Substitutions in a minibinder against an Actinomycetes PRC-barrel protein

The target was a PRC-barrel domain-containing protein from Actinomycetes.

Target sequence: MLFSEATGRKVVSTETATSVGVVADYVVDPTLPGVVALTLAKTAGQGSTLPWPGITAFGADAVTVSTAAAVVAPDARLVELAGKSHALVGKRVLSTAGVALGSVLDVDFDPGSGRLAALLLAGGPIDATRLLGVGSYAAIVRA

Starting binder sequence: SKENTVAKAEVLSPKGKIIYVEFENGDKFYAAYDEKKKKFVVAAGTISDKPSPKRKAKIKEAVKKLQ

Here is the predicted structure of the unmutated complex.
């Protein structure tokens, strides 16, 4: 599933059959690598963060949670990983050999586990297991 | 403290433009040579690309030693 496909998807509470927000962004841990939380827009609660374990199903039509309480304020680690400096889409990619590989156009992830499968660049996909780190300057991949 | 002590630093690229720095607590950073600024910058990390002032000084020290 691509980040671009999942963005804007409704997040629905199965307890109340009501929307609790929409998918706006992805919090990635580059060491997995995987999506560890979603950042939601149009939320009504105290937070905008949906930690991955709080997801019941990442479906084609909706992301489901059991209760709106699954949407929380992020802890300090999630705040750090959610920063603009860690955003993958648009990020310049550098290899450990010092080669610029272009910018990330999209990200492919497993909606069952949150694991990243690939970074999609104009030159083709890069296996996500090559991801070593992300920051404001670049994403670093193993050559 | 382990978070302010460099455990390992090494040049990753053949032309010395990518430098790896690992702290004793396991945190990892990648410094890249910025051609426009004519200096190394902290380009990426496993948790944060914005190390504390103490960690940034240790990264700069390690980069200088490898040059």
């Amino acid at each position: 599933m691509l980040f671009s496909e999942a963005t804007g998807r409704k997040v629905v509470s199965t307890e109340t059959a009501t929307s609790v927000g929409v998918v706006a962004d992805y919090v990635v841990d580059p060491t997995l690598p995987g999506v560890v939380a979603l950042t939601l827009a149009k939320t009504a609660g105290q937070g905008s963060t949906l930690p991955w374990p709080g997801i019941t199903a990442f479906g084609a039509d909706a992301v489901t949670v059991s209760t709106a309480a699954a949407v929380v304020a992020p802890d300090a680690r999630l705040v750090e990983l959610a920063g603009k400096s860690h955003a993958l889409v648009g990020k310049r990619v550098l290899s450990t050999a010092g080669v610029a590989l272009g910018s990330v156009l999209d990200v492919d992830f497993d909606p069952g586990s949150g694991r990243l499968a690939a970074l999609l660049l104009a030159g083709g996909p890069i296996d996500a297991t090559r991801l070593l780190g992300v920051g404001s300057y670049a994403a670093i991949v193993r050559a | 403290s382990k978070e302010n002590t460099v455990a390992k630093a090494e040049v990753l690229s053949p032309k010395g433009k990518i430098i790896y720095v690992e702290f004793e607590n396991g945190d990892k950073f990648y410094a890249a040579y910025d051609e426009k600024k004519k200096k190394f910058v902290v380009a990426a990390g496993t948790i944060s690309d914005k190390p504390s002032p103490k960690r940034k000084a240790k990264i700069k020290e390690a980069v200088k030693k490898l040059q």

All structures and binding outcomes described here were predicted by computer rather than measured.

The first design combined I18A and S48N and gave a large predicted loss against the starting binder. I18, on the binder's second strand, had rested against target T96 and G98, while binder loop residue S48 had touched and hydrogen-bonded to target E80. The variant could not be placed reliably on the target. Alanine removes most of a hydrophobic side chain and asparagine shifts a polar group outward, so either could have been responsible. The starting binder remained the working design.

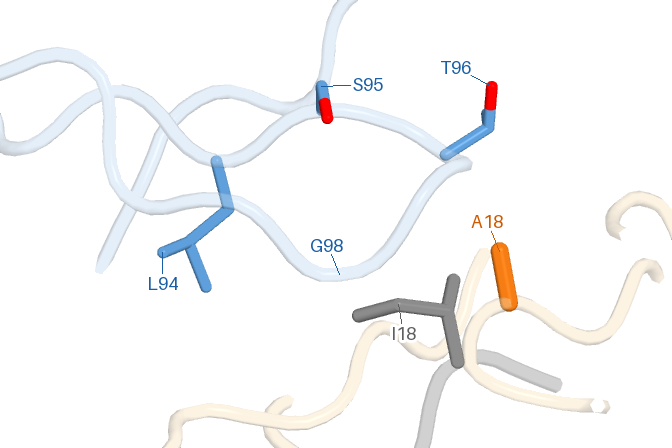
I18A is shown with target L94, S95, T96 and G98, with the old side chain in gray, the new one in orange and target residues in blue. Dashes in these pictures mark polar contacts in a single prediction; only those that persist from model to model count as bonds in the text.

With D34F, on the binder's third strand, computed binding went down sharply. The aspartate had lain against target Y137, but the phenylalanine variant had no dependable bound structure. Two aromatic rings can pack well together, although this site may have lacked the room or geometry for it.

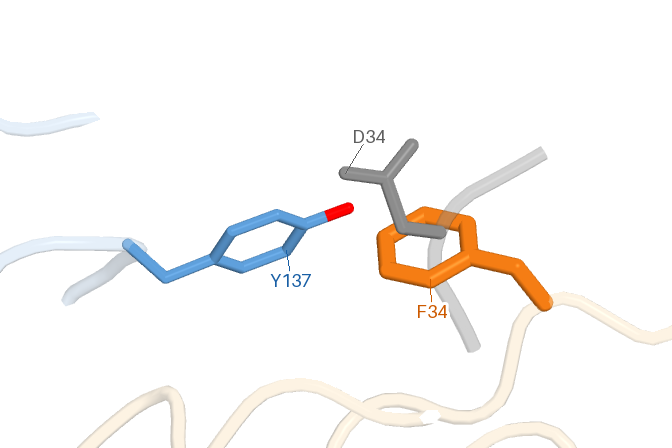
D34F is shown beside target Y137, with the variant superimposed on the earlier design's pose.

A43W, on the fourth strand, was expected to reduce affinity greatly. Binder A43 had formed backbone hydrogen bonds with target Y137 and A138 and fitted against Y137. With tryptophan, no convincing complex emerged. Backbone pairing holds two chains close together, which probably left too little space for so large a ring.

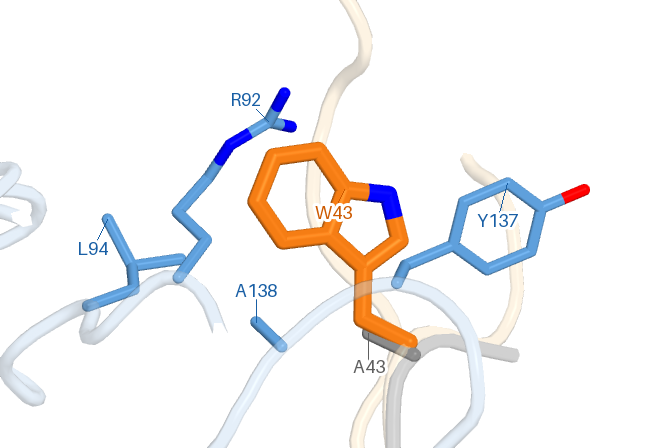
A43W is shown with target R92, L94, Y137 and A138.

The loop substitution L12K brought a large predicted loss. Leucine had packed against target T96, whereas lysine only grazed target A97. Binder S13 and P14 lost their contacts with A97, and binder D49 stopped packing against target S136, though binder I18 reached target I140. Exchanging a hydrophobic side chain for a charged one seems to have unseated the loop.

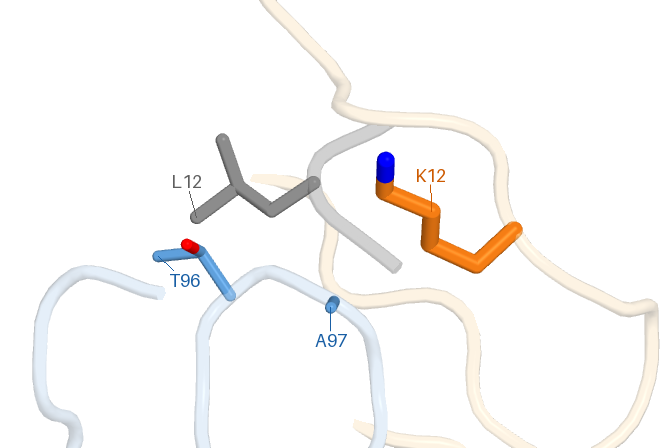
L12K is shown with target T96 and A97, with the old binder superimposed on the new pose.

A44S, on the fourth strand, sent computed binding far down. Alanine had sat against target G133 and V134. Serine still touched V134 and hydrogen-bonded to the backbone of both, while binder S48 lost its packing against target E80. The new bonds may not have repaid the cost of taking a hydroxyl out of water and into a site suited to a methyl group.

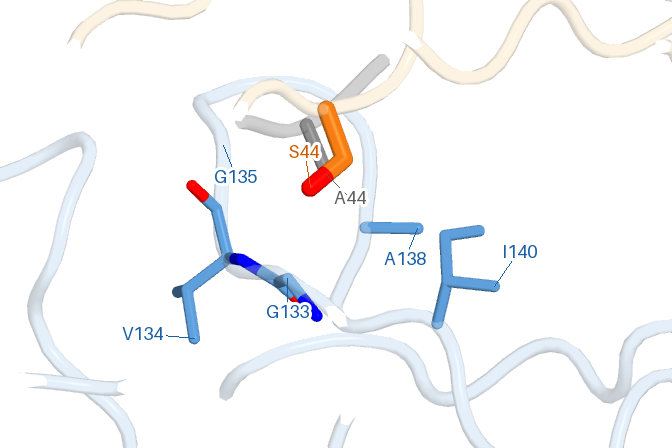
A44S is shown with target G133, V134, G135, A138 and I140.

The next design carried D34M and was expected to reduce affinity, though less severely than D34F. Methionine lay against target Y137 as aspartate had, so the contacts did not explain the loss. Both results were consistent with a preference for a short, polar side chain at this position.

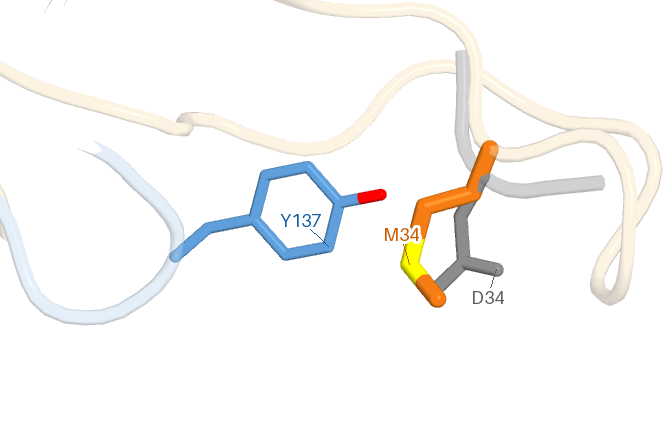
D34M is shown beside target Y137.

I47G, in the loop after the fourth strand, produced a predicted gain. Glycine gave up the isoleucine's packing against target E80 but kept the backbone hydrogen bond to target H86. The backbone of binder T46 gained a bond to target R77, and binder S48 now bonded to E80 through its backbone instead of its side chain. Binder D49 lost its packing against target S136. Glycine's flexibility plausibly let the loop settle against the target helix carrying R77 and E80. This variant became the working design.

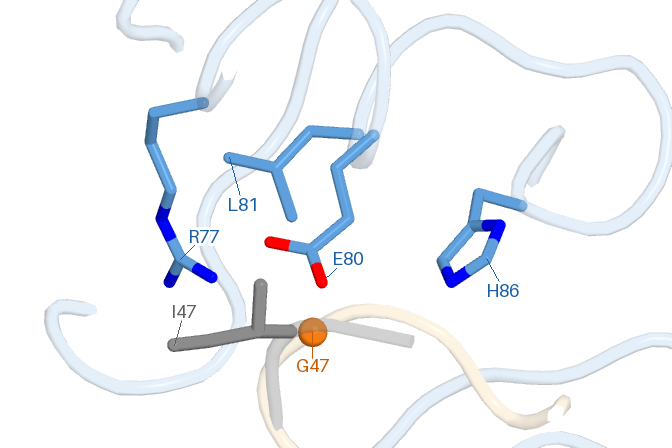
I47G is shown with target R77, E80, L81 and H86.

When S13R and Y30L were added together, computed binding fell steeply. Binder loop residue S13 had paired its backbone with that of target T96 and touched target A97. Y30, on the binder's third strand, had covered the hydrophobic target residues L132 and I140. The variant's position on the target was uncertain, and possible crowding by arginine could not be separated from loss of the aromatic ring.

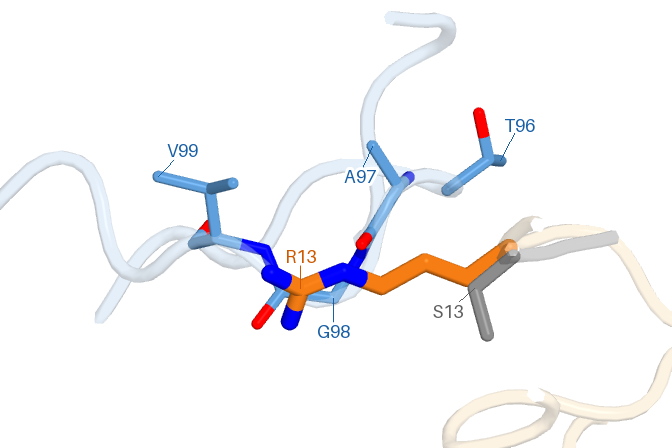
S13R is shown with target T96, A97, G98 and V99, with the variant overlaid on the earlier design's pose.

G47N led to a predicted loss. Asparagine hydrogen-bonded to target R77, in place of glycine's backbone bond to target H86. The backbone bonds from binder T46 to target R77 and from binder S48 to target E80 disappeared, and S48 returned to its side-chain bond. This reversal supported the idea that the loop arrangement depended on glycine.

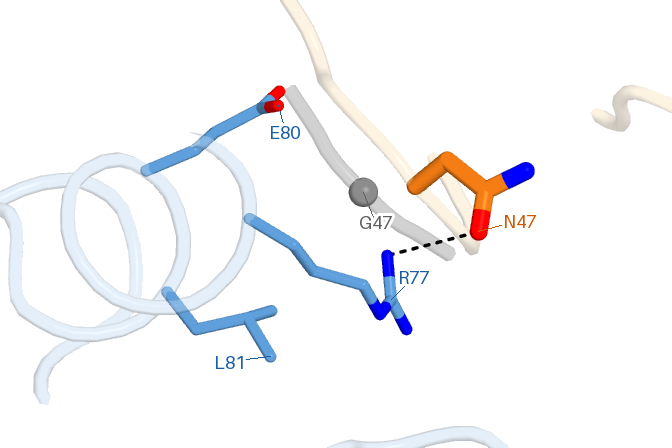
G47N is shown with target R77, E80 and L81.

S13M was expected to reduce affinity substantially. Methionine still touched target A97, but the backbone hydrogen bond with target T96 was gone, and binder P14 came away from A97. The longer side chain may have pushed the loop out of the position needed for backbone pairing.

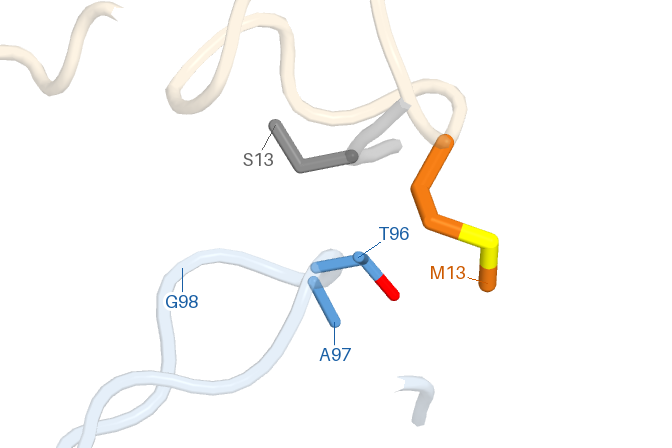
S13M is shown with target T96, A97 and G98.

Computed binding went up with G45S, on the fourth strand. Serine preserved glycine's backbone pairing with target V134. Binder A44 gained contact with target I140, while binder A43 lost its backbone bond with target Y137. Since the serine made no new contact itself, the benefit was probably indirect, perhaps from a steadier strand that seated A44 more snugly. The working design now carried G45S and I47G.

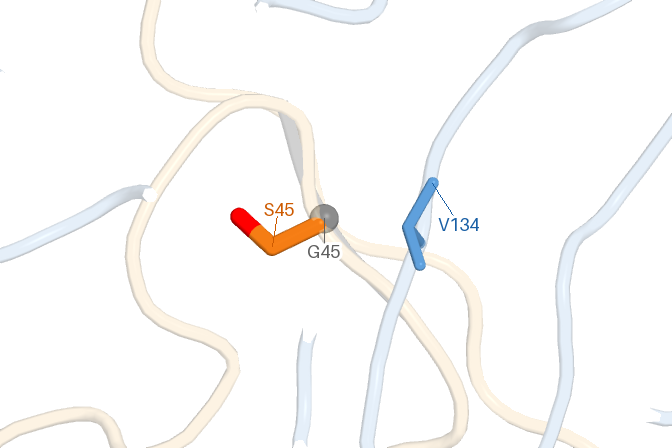
G45S is shown beside target V134.

Pairing Y33F with A44W resulted in a large predicted loss. Y33, on the binder's third strand, had only brushed target Y137, whereas binder A44 had been tucked against target G133, V134 and I140. No reliable complex was obtained. Crowding by tryptophan seemed the likelier cause, but neither substitution was tested alone.

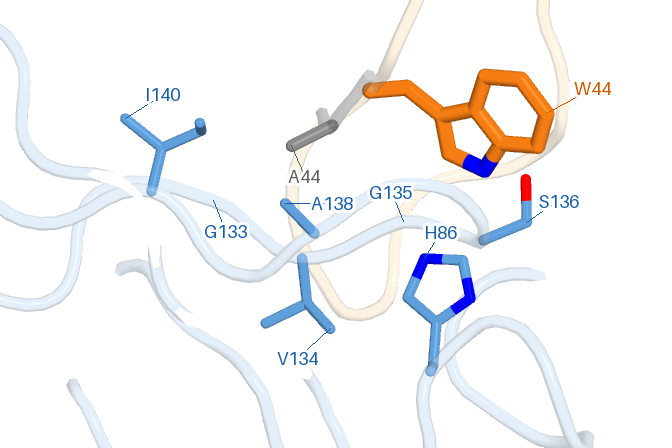
A44W is shown with target H86, G133, V134, G135, S136, A138 and I140, with the variant overlaid on the earlier design's pose.

D49Q, in the loop after the fourth strand, lowered computed binding markedly. Aspartate had touched target G135 and hydrogen-bonded to both the backbone and side chain of target S136. Glutamine kept none of these and made only glancing contact with target E80. Binder A44 lost target I140, and binder T46 lost target T31 and R77, although binder A43 regained its bond with target Y137 and binder S48 met target L81. The short carboxylate appeared to anchor the loop in a way that a longer, neutral amide could not.

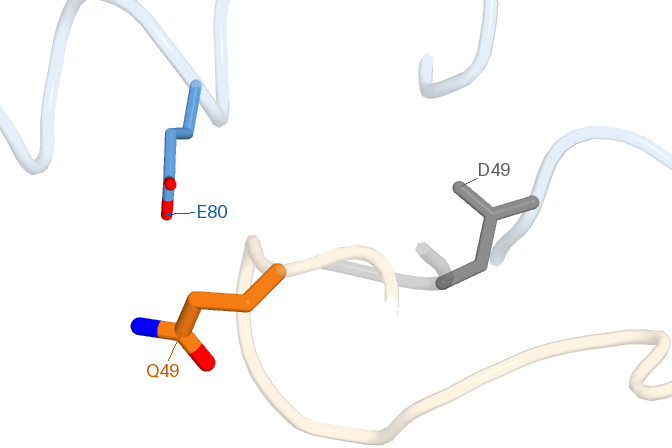
D49Q is shown beside target E80, with the old binder superimposed on the new pose.

For Y30V, the predicted loss was large. Tyrosine had spanned target L132 and I140, and with valine the binder found no well-defined placement. Valine is hydrophobic and suits a strand, but it was probably too short to cover this patch.

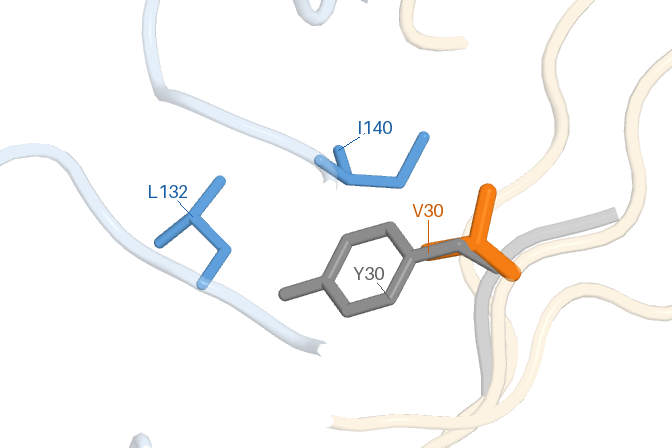
Y30V is shown with target L132 and I140, with the variant overlaid on the earlier design's pose.

At the same position, Y30M was expected to reduce affinity greatly. Methionine kept target L132 and I140 and added G133, and binder A43 recovered its backbone bond with target Y137. However, binder S13 lost its hold on target T96 and A97, and binder I18 left target G98. A flexible chain could reach the patch, but perhaps it did not support the binder's overall orientation as a rigid ring had.

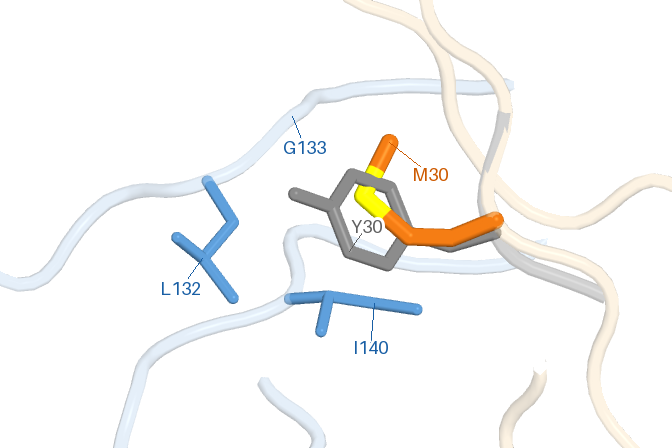
Y30M is shown with target L132, G133 and I140.

A design with D34L and T46F took computed binding far down. Binder D34 had lain against target Y137, and binder loop residue T46 had touched target T31 while bonding through its backbone to target R77. The variant yielded no trustworthy bound structure. The result agreed with the earlier hydrophobic replacements of D34, but the bulk of phenylalanine could also have contributed.

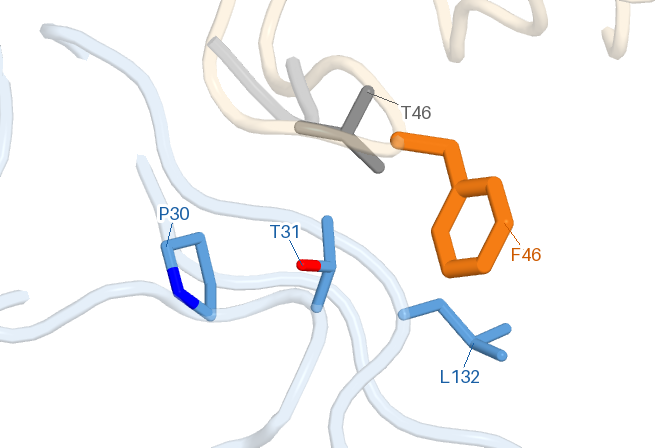
T46F is shown with target P30, T31 and L132.

S13Q caused a large predicted loss. Like methionine, glutamine stayed in contact with target A97 but gave up the backbone bond with target T96. Because a polar and a nonpolar replacement behaved alike, side-chain size seemed to matter more here than polarity.

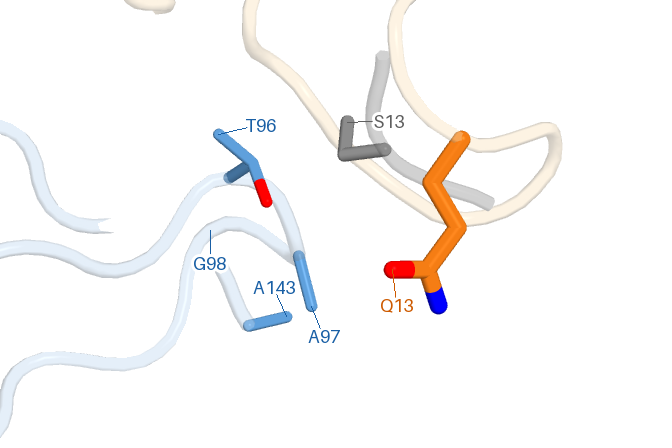
S13Q is shown with target T96, A97, G98 and A143.

Together, Y30W and V63I were expected to enhance affinity. Tryptophan retained the contacts with target L132 and I140 and extended to G133. Position 63, in the binder's helix, had no consistent target contact as either valine or isoleucine. A broader rigid ring over the hydrophobic patch was a plausible explanation, although an effect of I63 on the binder's own fold could not be excluded. Both substitutions entered the working design.

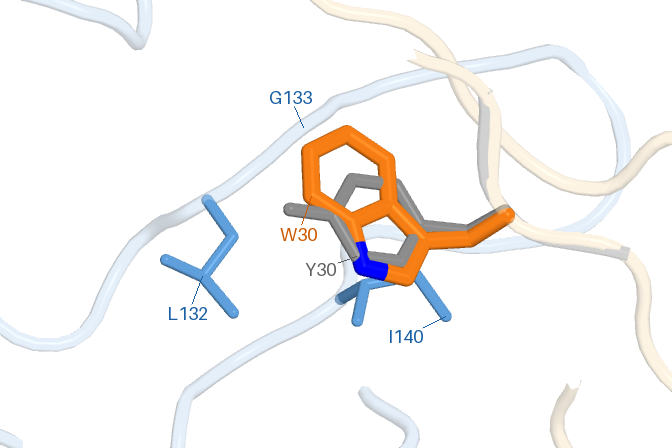
Y30W is shown with target L132, G133 and I140.

The best design overall carried Y30W, G45S, I47G and V63I. It showed a large predicted gain over the starting binder, and its interface was modelled with confidence.

Final binder sequence: SKENTVAKAEVLSPKGKIIYVEFENGDKFWAAYDEKKKKFVVAASTGSDKPSPKRKAKIKEAIKKLQ

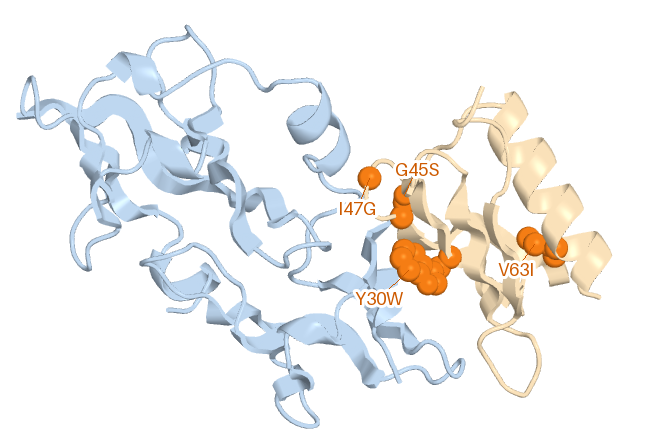
The whole final complex is shown with the target in pale blue, the binder in pale orange and the side chains that differ from the start as orange spheres.

Overall, the predictions favored a binder whose fourth strand paired with the target backbone, through binder A43 with target A138 and binder S45 with target V134. Small side chains suited this strand, with alanine at 43 and 44 and serine at 45. Beside it, binder position 30 did best with a large aromatic ring over target L132, G133 and I140. Binder A32, D34, V41 and A43 surrounded target Y137, and aspartate was preferred at 34 over the hydrophobic replacements tried.

Two binder loops completed the predicted interface. In one, hydrophobic L12 and small S13 held target T96 and A97, alongside binder P14 and the neighboring strand's I18. In the other, glycine at 47 accompanied backbone bonds to target R77 and H86, and aspartate at 49 bonded to target S136, as did binder K50 in the final model. The predictions disfavored lysine at binder position 12, long side chains at 13, nonaromatic residues at 30, bulk at 43, a hydroxyl or probably bulk at 44, isoleucine or asparagine at 47, and glutamine at 49.